# Minibinder mutations against an HrcA C-terminal domain-containing protein

Target, a heat-inducible transcription repressor HrcA C-terminal domain-containing protein from Candidatus Terrybacteria: MALDVRRSAILETLVRAYLHDGAPLSSQFIAGRMPFPVSSATVRNEMAVLEKEGYLVQPHVSAGRIPTAEALRIVVHRMREQRSLAHAIPHREAPHREVADNGALARRLAYEVHAAAFIASGAQEVFAGFEFVLASPELRDGEALADFAQLLNTAAFWRERLMAALTDPLLVFIADENPIFPTAHFSVVAARLGSGALAALVGPLRMRYDLAISSLDHFVTA

Starting minibinder, 88 residues: SSSEDERKKLAKKLRKALEKFKEKAKDSDSDDFRELMVEFFEEFFEIKQEAARLGEKGGSDSEEFNEVFNEAFKEFLEVVKEYVKKNQ

Computed backbone of the complex, before any changes:
């Protein structure tokens, strides 16, 4: 087995755990969650390499590690690529209730993902979920708060910018990849829906990417 | 025209929402301020959506209305930036 496979599995395990828990992670914690047996000493050595390569940081000297935006990009890109496999398997947890209107859909997506949701169809634009983002711990940072306020500045441009950037029916834009506004604080998961509508879920970097991808994927068709 | 009158009402509604935000923001704590931002965002986007519906029927007035939204945004953003500065 190549080190690339083990190191990649450690990174994926770490990112997924961080997205759920939001706390710095130790090698012992990660070793206990690996999909195959591995010592905490081996995990610690691999995490040291990942940190040297810019995928992990220690937020302070006594803390465990958290993933960087670059680590998130790698793992989230893989989540997106795996969505076609999920389409091939019947999804029993996606009760299709054709949402009566885009306002209801936006509220549902925002609630499920705890993100701000924007949906556009023709001349209609609807939104929901600003309270989820503004209540998040990440927005106690004044810079993040000011950046989120800039969201209103993009109100005239978000559809155009996102449509230009969507080279696939569903894409994820992390931090400075964000076509709506480049910022270190936020990410966007966006899709062209089967109905013809455009949807965007905006949240902080610890956004529930797996939920955002799966929730939007139910409405993307071939 | 009826469409012009409706746009004037929307502009007044947006100004009122902004003044309400500015007034309440003066004495807000952190959680109060974020709740005020949610309220303003929701009202701003609702007004924008109504204006877009009127623009579909009226045609060429949307550019003028975008100026109204841009001015309100600038004032809103200044209040947020001042809050951040005072509370850093």

The target site combines a hydrophobic helical surface (Phe130, Leu134, Leu145, Ala149, Leu152) with a strand bearing Gln124, Glu125 and Phe127. Charged target residues Glu131 and Arg140 also border it. The binder meets the site with its second and third helices.

All structures and binding effects described here are computed, not measured. Each trial is compared with the baseline, the best design up to that point.

## Along the second helix

Trial 1 places phenylalanine in place of binder Asp31, which forms a salt bridge with target Arg140, and leucine in place of Gln49, which touches target Gln124 and hydrogen-bonds to the Glu125 backbone. The pair is predicted to be severely damaging, and no reliable binding mode emerges. Neither new side chain can make those polar interactions, a plausible cause, though their shares cannot be separated.

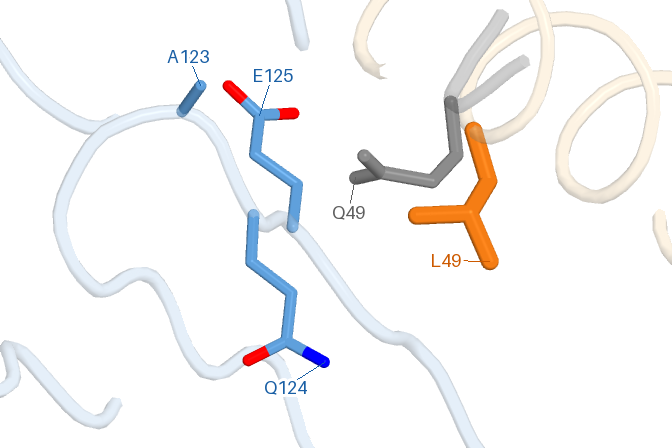
Leucine in place of Gln49 near target Ala123, Gln124 and Glu125, with the old side chain gray, the new one orange and target residues blue. In every panel, a dashed line is a polar contact in that particular model; the discussion ignores those that don't recur across predictions.

Trial 2 has leucine in place of Phe44, which rests on target Leu152, and tryptophan in place of Phe45, which contacts target Phe118, Phe127, Phe130, Leu152 and Ala155. This variant is predicted to bind worse. Leu44 makes no consistent contact. Trp45 gains Ala156 and a hydrogen bond to the Glu125 backbone but leaves Phe118, Phe130 and Leu152. The new contacts apparently do not make up for the lost hydrophobic packing.

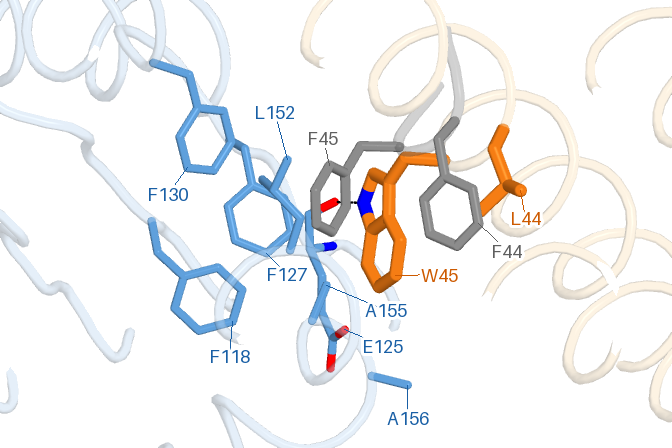
Tryptophan in place of Phe45 and leucine in place of Phe44, with target Phe127, Phe130 and Leu152.

## The surface around target Leu134 and Leu145

In trial 3, alanine stands in place of Val38, which touches target Glu131 and Leu134, and phenylalanine in place of Tyr83, which lies against target Leu145. The combination is predicted to be advantageous and becomes the baseline. Ala38 now meets Phe130 and Glu131, while Phe83 keeps Leu145. The smaller alanine may let the helix settle closer, and losing the hydroxyl may suit a leucine neighbour; either could account for the gain.

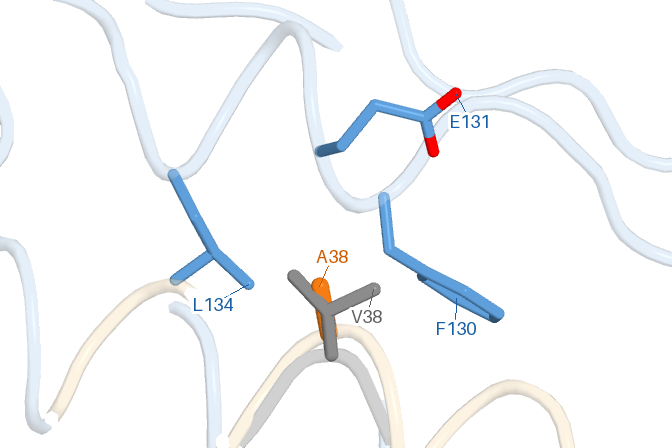
Alanine in place of Val38, with target Phe130, Glu131 and Leu134.

Trial 4 introduces tryptophan in place of Met37, which contacts target Leu134 and Leu145, and tyrosine in place of Lys81, which grazes target Gln150. Far worse binding is predicted, with no dependable placement of the binder. A rigid indole may not fit where flexible methionine does, although Tyr81 could contribute.

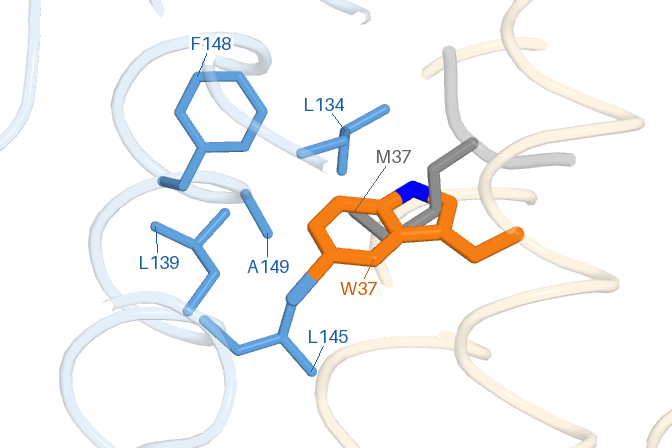
Tryptophan in place of Met37, with target Leu134, Leu145 and Phe148.

Trial 5 pairs aspartate in place of Glu42, which only brushes target Phe130, with isoleucine in place of Val84, which sits on target Gly142. Together they are predicted to be highly damaging. Ile84 extends to Leu145 and Ala146, and Asp42 lies near the similarly charged Glu131. Repulsion or crowding is possible, but Glu42 also lies near Glu131 in the starting design, so the contacts do not fully explain so large a loss.

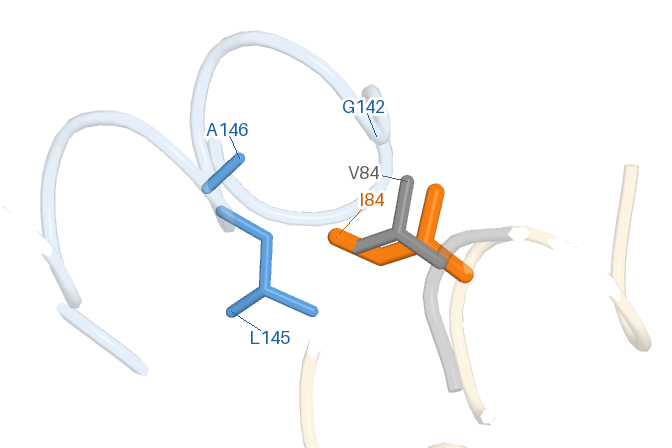
Isoleucine in place of Val84, with target Gly142, Leu145 and Ala146.

## The patch around target Phe130

Trial 6 uses aspartate in place of Ala38, which contacts target Phe130 and Glu131, and glutamate in place of Arg53, which has no lasting target contact. The variant is predicted to bind much worse, and its position on the target is uncertain. A carboxylate pressed between an aromatic ring and another carboxylate is the likelier problem, though both mutations make the binder more negative.

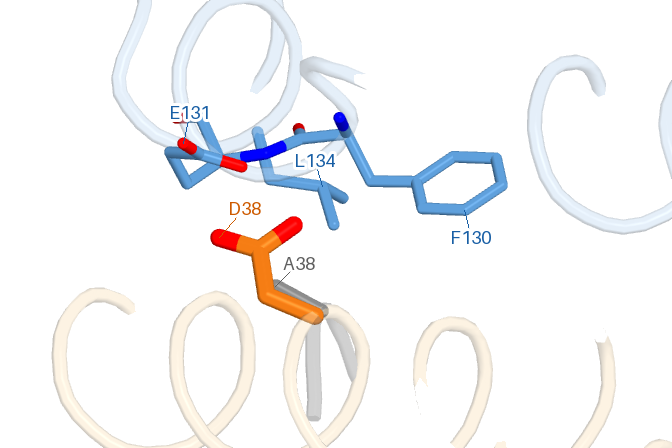
Aspartate in place of Ala38, overlaid on the baseline pose, with target Phe130, Glu131 and Leu134.

Trial 7 combines threonine in place of Met37, the partner of target Leu134 and Leu145, with arginine in place of Phe45, which meets target Phe127, Phe130, Leu152 and Ala155. The mutations are predicted to be strongly damaging, leaving no credible complex. Threonine is probably too short to replace methionine, and arginine would bring a charge into a hydrophobic patch.

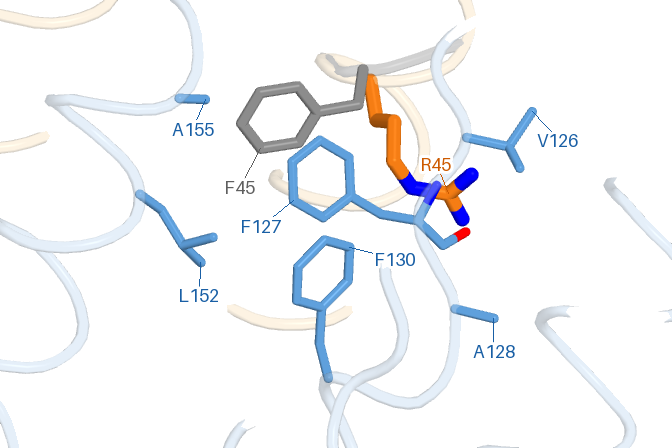
Arginine in place of Phe45, overlaid on the baseline pose, with target Phe127, Phe130 and Leu152.

Trial 8 sets glutamine in place of Glu42, at the edge of target Phe130, and proline in place of Phe45, in that same patch. Predicted binding is far worse, and the binder finds no well-defined position. Proline is the natural suspect, since it removes the aromatic ring and interrupts the helix's backbone hydrogen bonding.

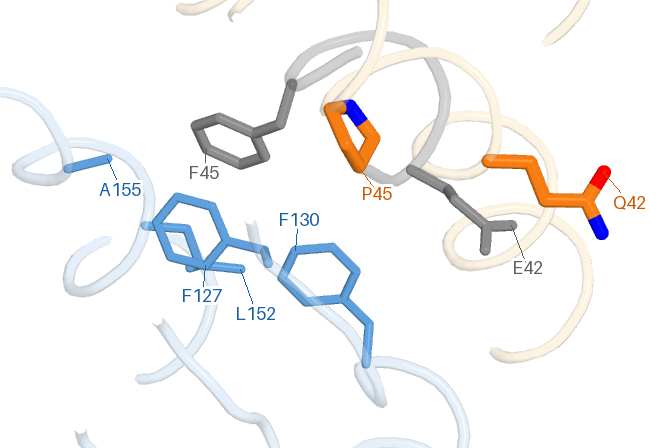
Proline in place of Phe45 and glutamine in place of Glu42, overlaid on the baseline pose, with target Phe127, Phe130 and Leu152.

## The surface around target Ala149 and Leu152

Trial 9 has alanine in place of Leu77, which contacts target Ala149 and Asn153, and tyrosine in place of Phe83, beside target Leu145. This design is predicted to bind far worse and yields no trustworthy pose. Because the starting design docks with Tyr83, the packing lost at position 77 is the more probable cause.

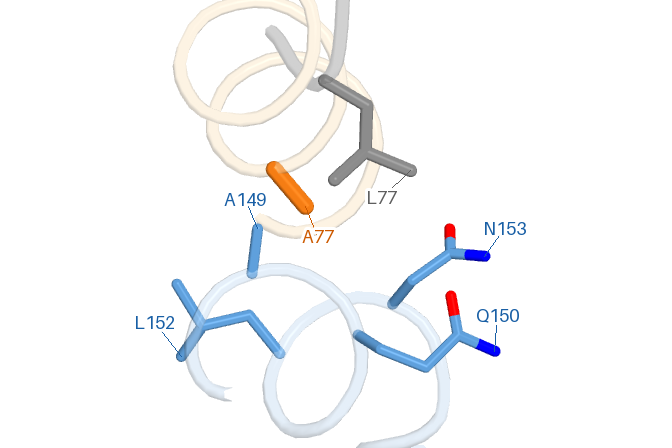
Alanine in place of Leu77, with target Ala149, Gln150 and Asn153.

Trial 10 brings leucine in place of Phe41, which touches target Phe130, Leu134, Phe148 and Leu152, and methionine in place of Arg53, which makes no regular contact. The result is predicted to bind better and is carried forward as the baseline. Leu41 retains only Phe130 and Leu152, and Met53 stays clear of the target. A smaller hydrophobic side chain may fit more comfortably at position 41, but the contacts alone do not explain the gain, and Met53 may share in it.

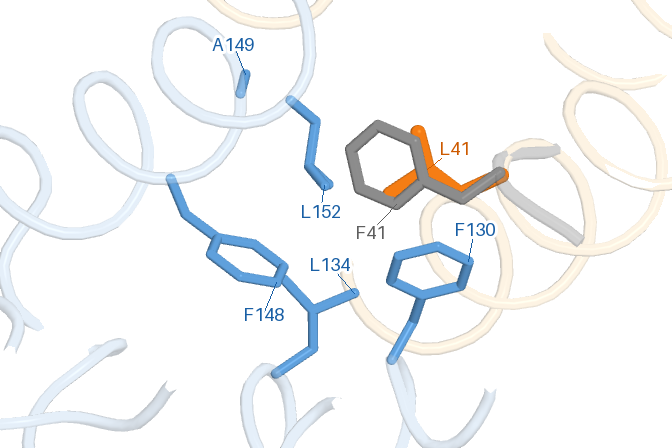
Leucine in place of Phe41, with target Phe130, Leu134, Phe148 and Leu152.

## The central patch and its surroundings

In trial 11, glutamate is in place of Lys9, in the first helix, and alanine in place of Ser28, in a loop; neither original residue holds a target contact. Both mutations together are predicted to be tolerated, with little change, and the baseline stays. The new residues also lie outside the interface, which probably explains the indifference.

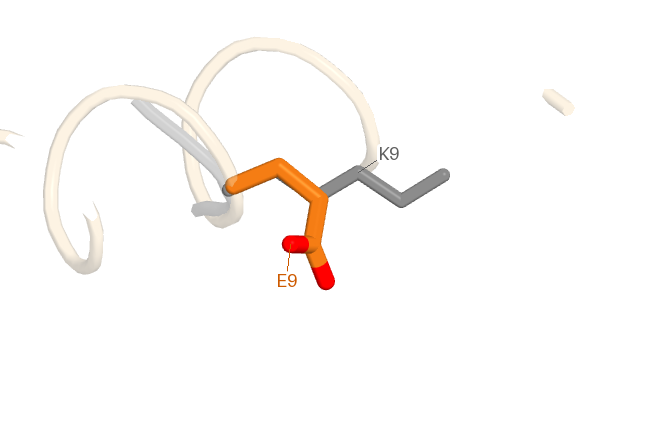
Glutamate in place of Lys9, with no target residue close enough to show.

Trial 12 tests lysine in place of Glu42, which skims target Phe130, and leucine in place of Phe45, which contacts target Phe127, Phe130, Leu152 and Ala155. The prediction is for much worse binding. Lys42 finds no stable partner, and Leu45 keeps the phenylalanines but loses Leu152 and Ala155. Binder Arg34 also shifts, giving up its hydrogen bond to the target Leu139 backbone for one to Leu134 and approaching the positive Arg140. Leucine may be too small to span the patch, though lysine's role is unresolved.

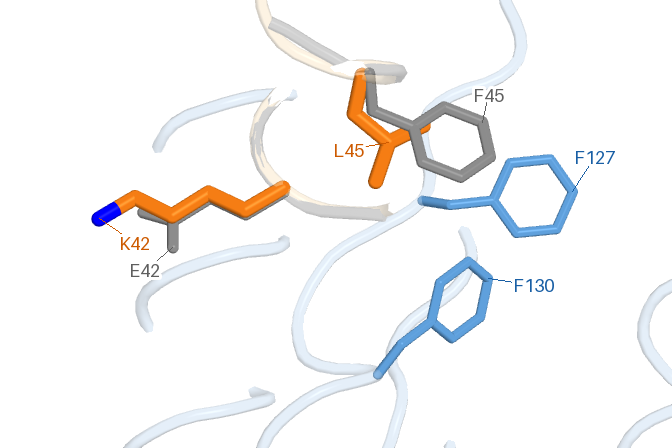
Leucine in place of Phe45 and lysine in place of Glu42, with the baseline binder overlaid on the new pose, beside target Phe127 and Phe130.

Trial 13 puts alanine in place of Met37, against target Leu134 and Leu145, and lysine in place of Val80, which lightly touches target Leu145, Ala146 and Ala149. The pair is predicted to be very damaging, and no convincing arrangement results. Alanine would leave a gap, while lysine would add a charge beside the same nonpolar surface.

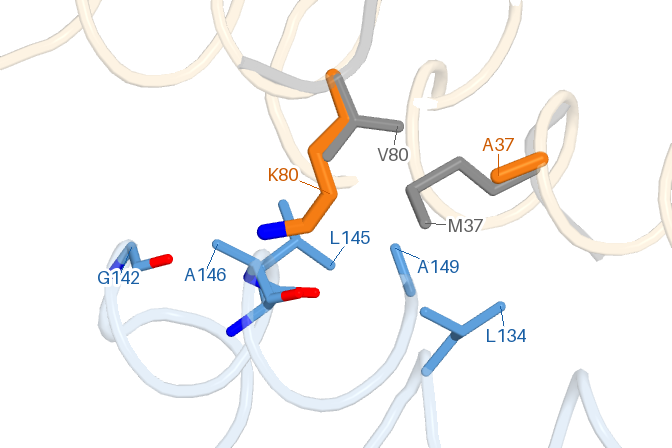
Lysine in place of Val80 and alanine in place of Met37, overlaid on the baseline pose, with target Leu134, Leu145 and Ala149.

## Outer positions and the strand edge

Trial 14 has asparagine in place of loop residue Gly58 and alanine in place of Lys86, neither of which engages the target. Predicted binding is essentially unchanged, so the baseline is kept. The replacements remain out of contact, and a new touch between binder Met53 and target Ala123 brings no evident benefit.

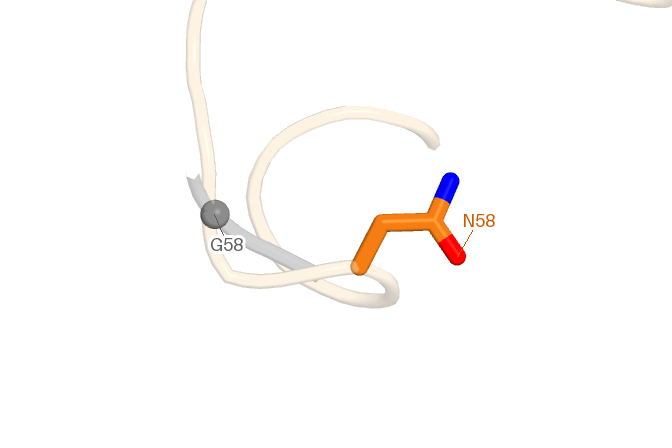
Asparagine in place of Gly58, with the baseline binder overlaid on the new pose and no target residue nearby.

Trial 15 introduces arginine in place of Lys12 and aspartate in place of Glu82, both off the interface. These mutations are predicted to be tolerated without a gain, and are not retained. Each preserves its charge and stays away from the target, so little effect is unsurprising.

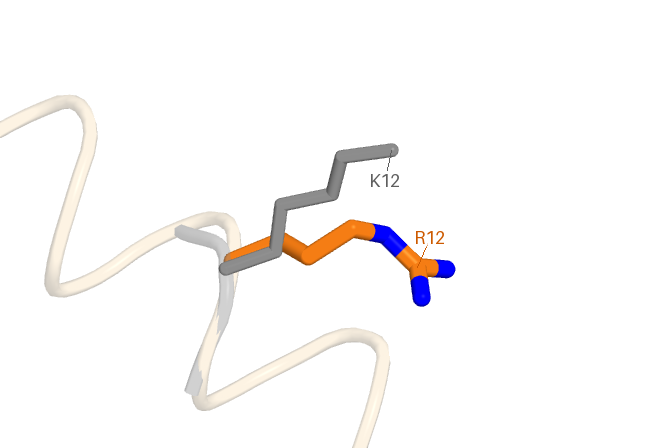
Arginine in place of Lys12, with no target residue in range.

Trial 16 takes glutamine in place of Glu42, in slight contact with target Phe130, and histidine in place of Glu56, which has no persistent contact in the baseline. The variant is predicted to bind about equally well, and the baseline stands. Gln42 rests on Phe130 and hydrogen-bonds to the Phe127 backbone, while His56 stays free. The new bond may only repay the cost of shielding a polar group from water. Glutamine's acceptance here also points to proline as the problem in trial 8.

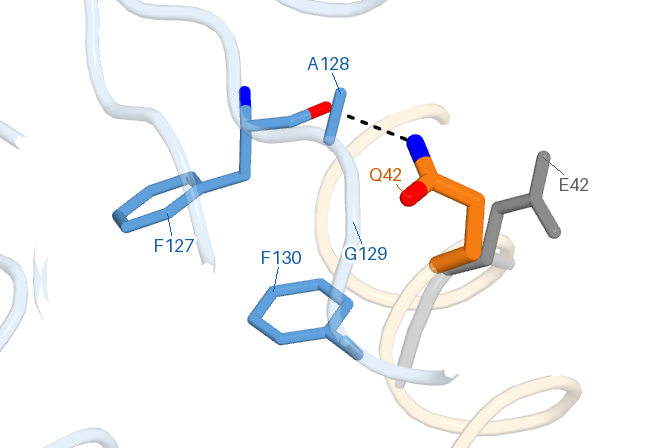
Glutamine in place of Glu42, with target Phe127, Ala128, Gly129 and Phe130.

## The resulting interface

The best design comes from trial 10 and carries Ala38, Leu41, Met53 and Phe83. It is predicted to bind better than the starting design, with a confidently modelled interface.

Its sequence: SSSEDERKKLAKKLRKALEKFKEKAKDSDSDDFRELMAEFLEEFFEIKQEAAMLGEKGGSDSEEFNEVFNEAFKEFLEVVKEFVKKNQ

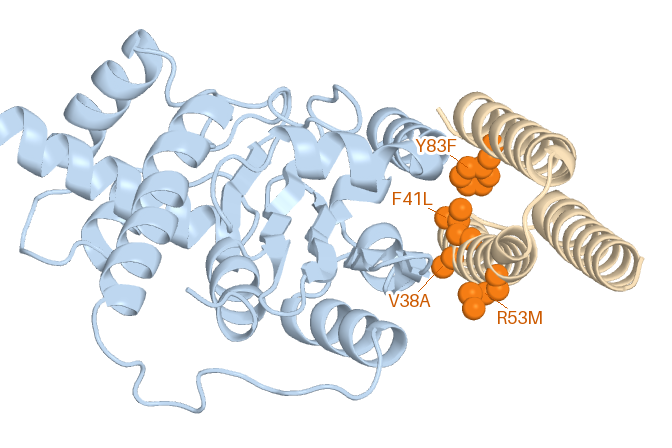
The final complex, with the target pale blue, the binder pale orange and side chains that differ from the start as orange spheres.

The predictions favor a closely fitted hydrophobic face, with the caveat that every mutation is tested in a pair. Binder Phe45 spans target Phe127, Phe130, Leu152 and Ala155, and Met37 lies against Leu134 and Leu145; every variant replacing either is predicted to bind worse. Between them, the preferred residues are a small Ala38 and a medium-sized Leu41. Binder Phe33 and Phe83 cover target Leu145, while Phe73, Leu77 and Val84 supply nonpolar packing along the same target helix. At the margins, binder Arg34 and Gln49 provide hydrogen bonds to the target backbone.

The predictions argue against new charges on the hydrophobic face, acidic residues pressed against target Glu131, proline within the second helix and shortening Leu77. Extra bulk and added contacts bring no assured gain, and the mutations tested in the first helix and loops make little predicted difference.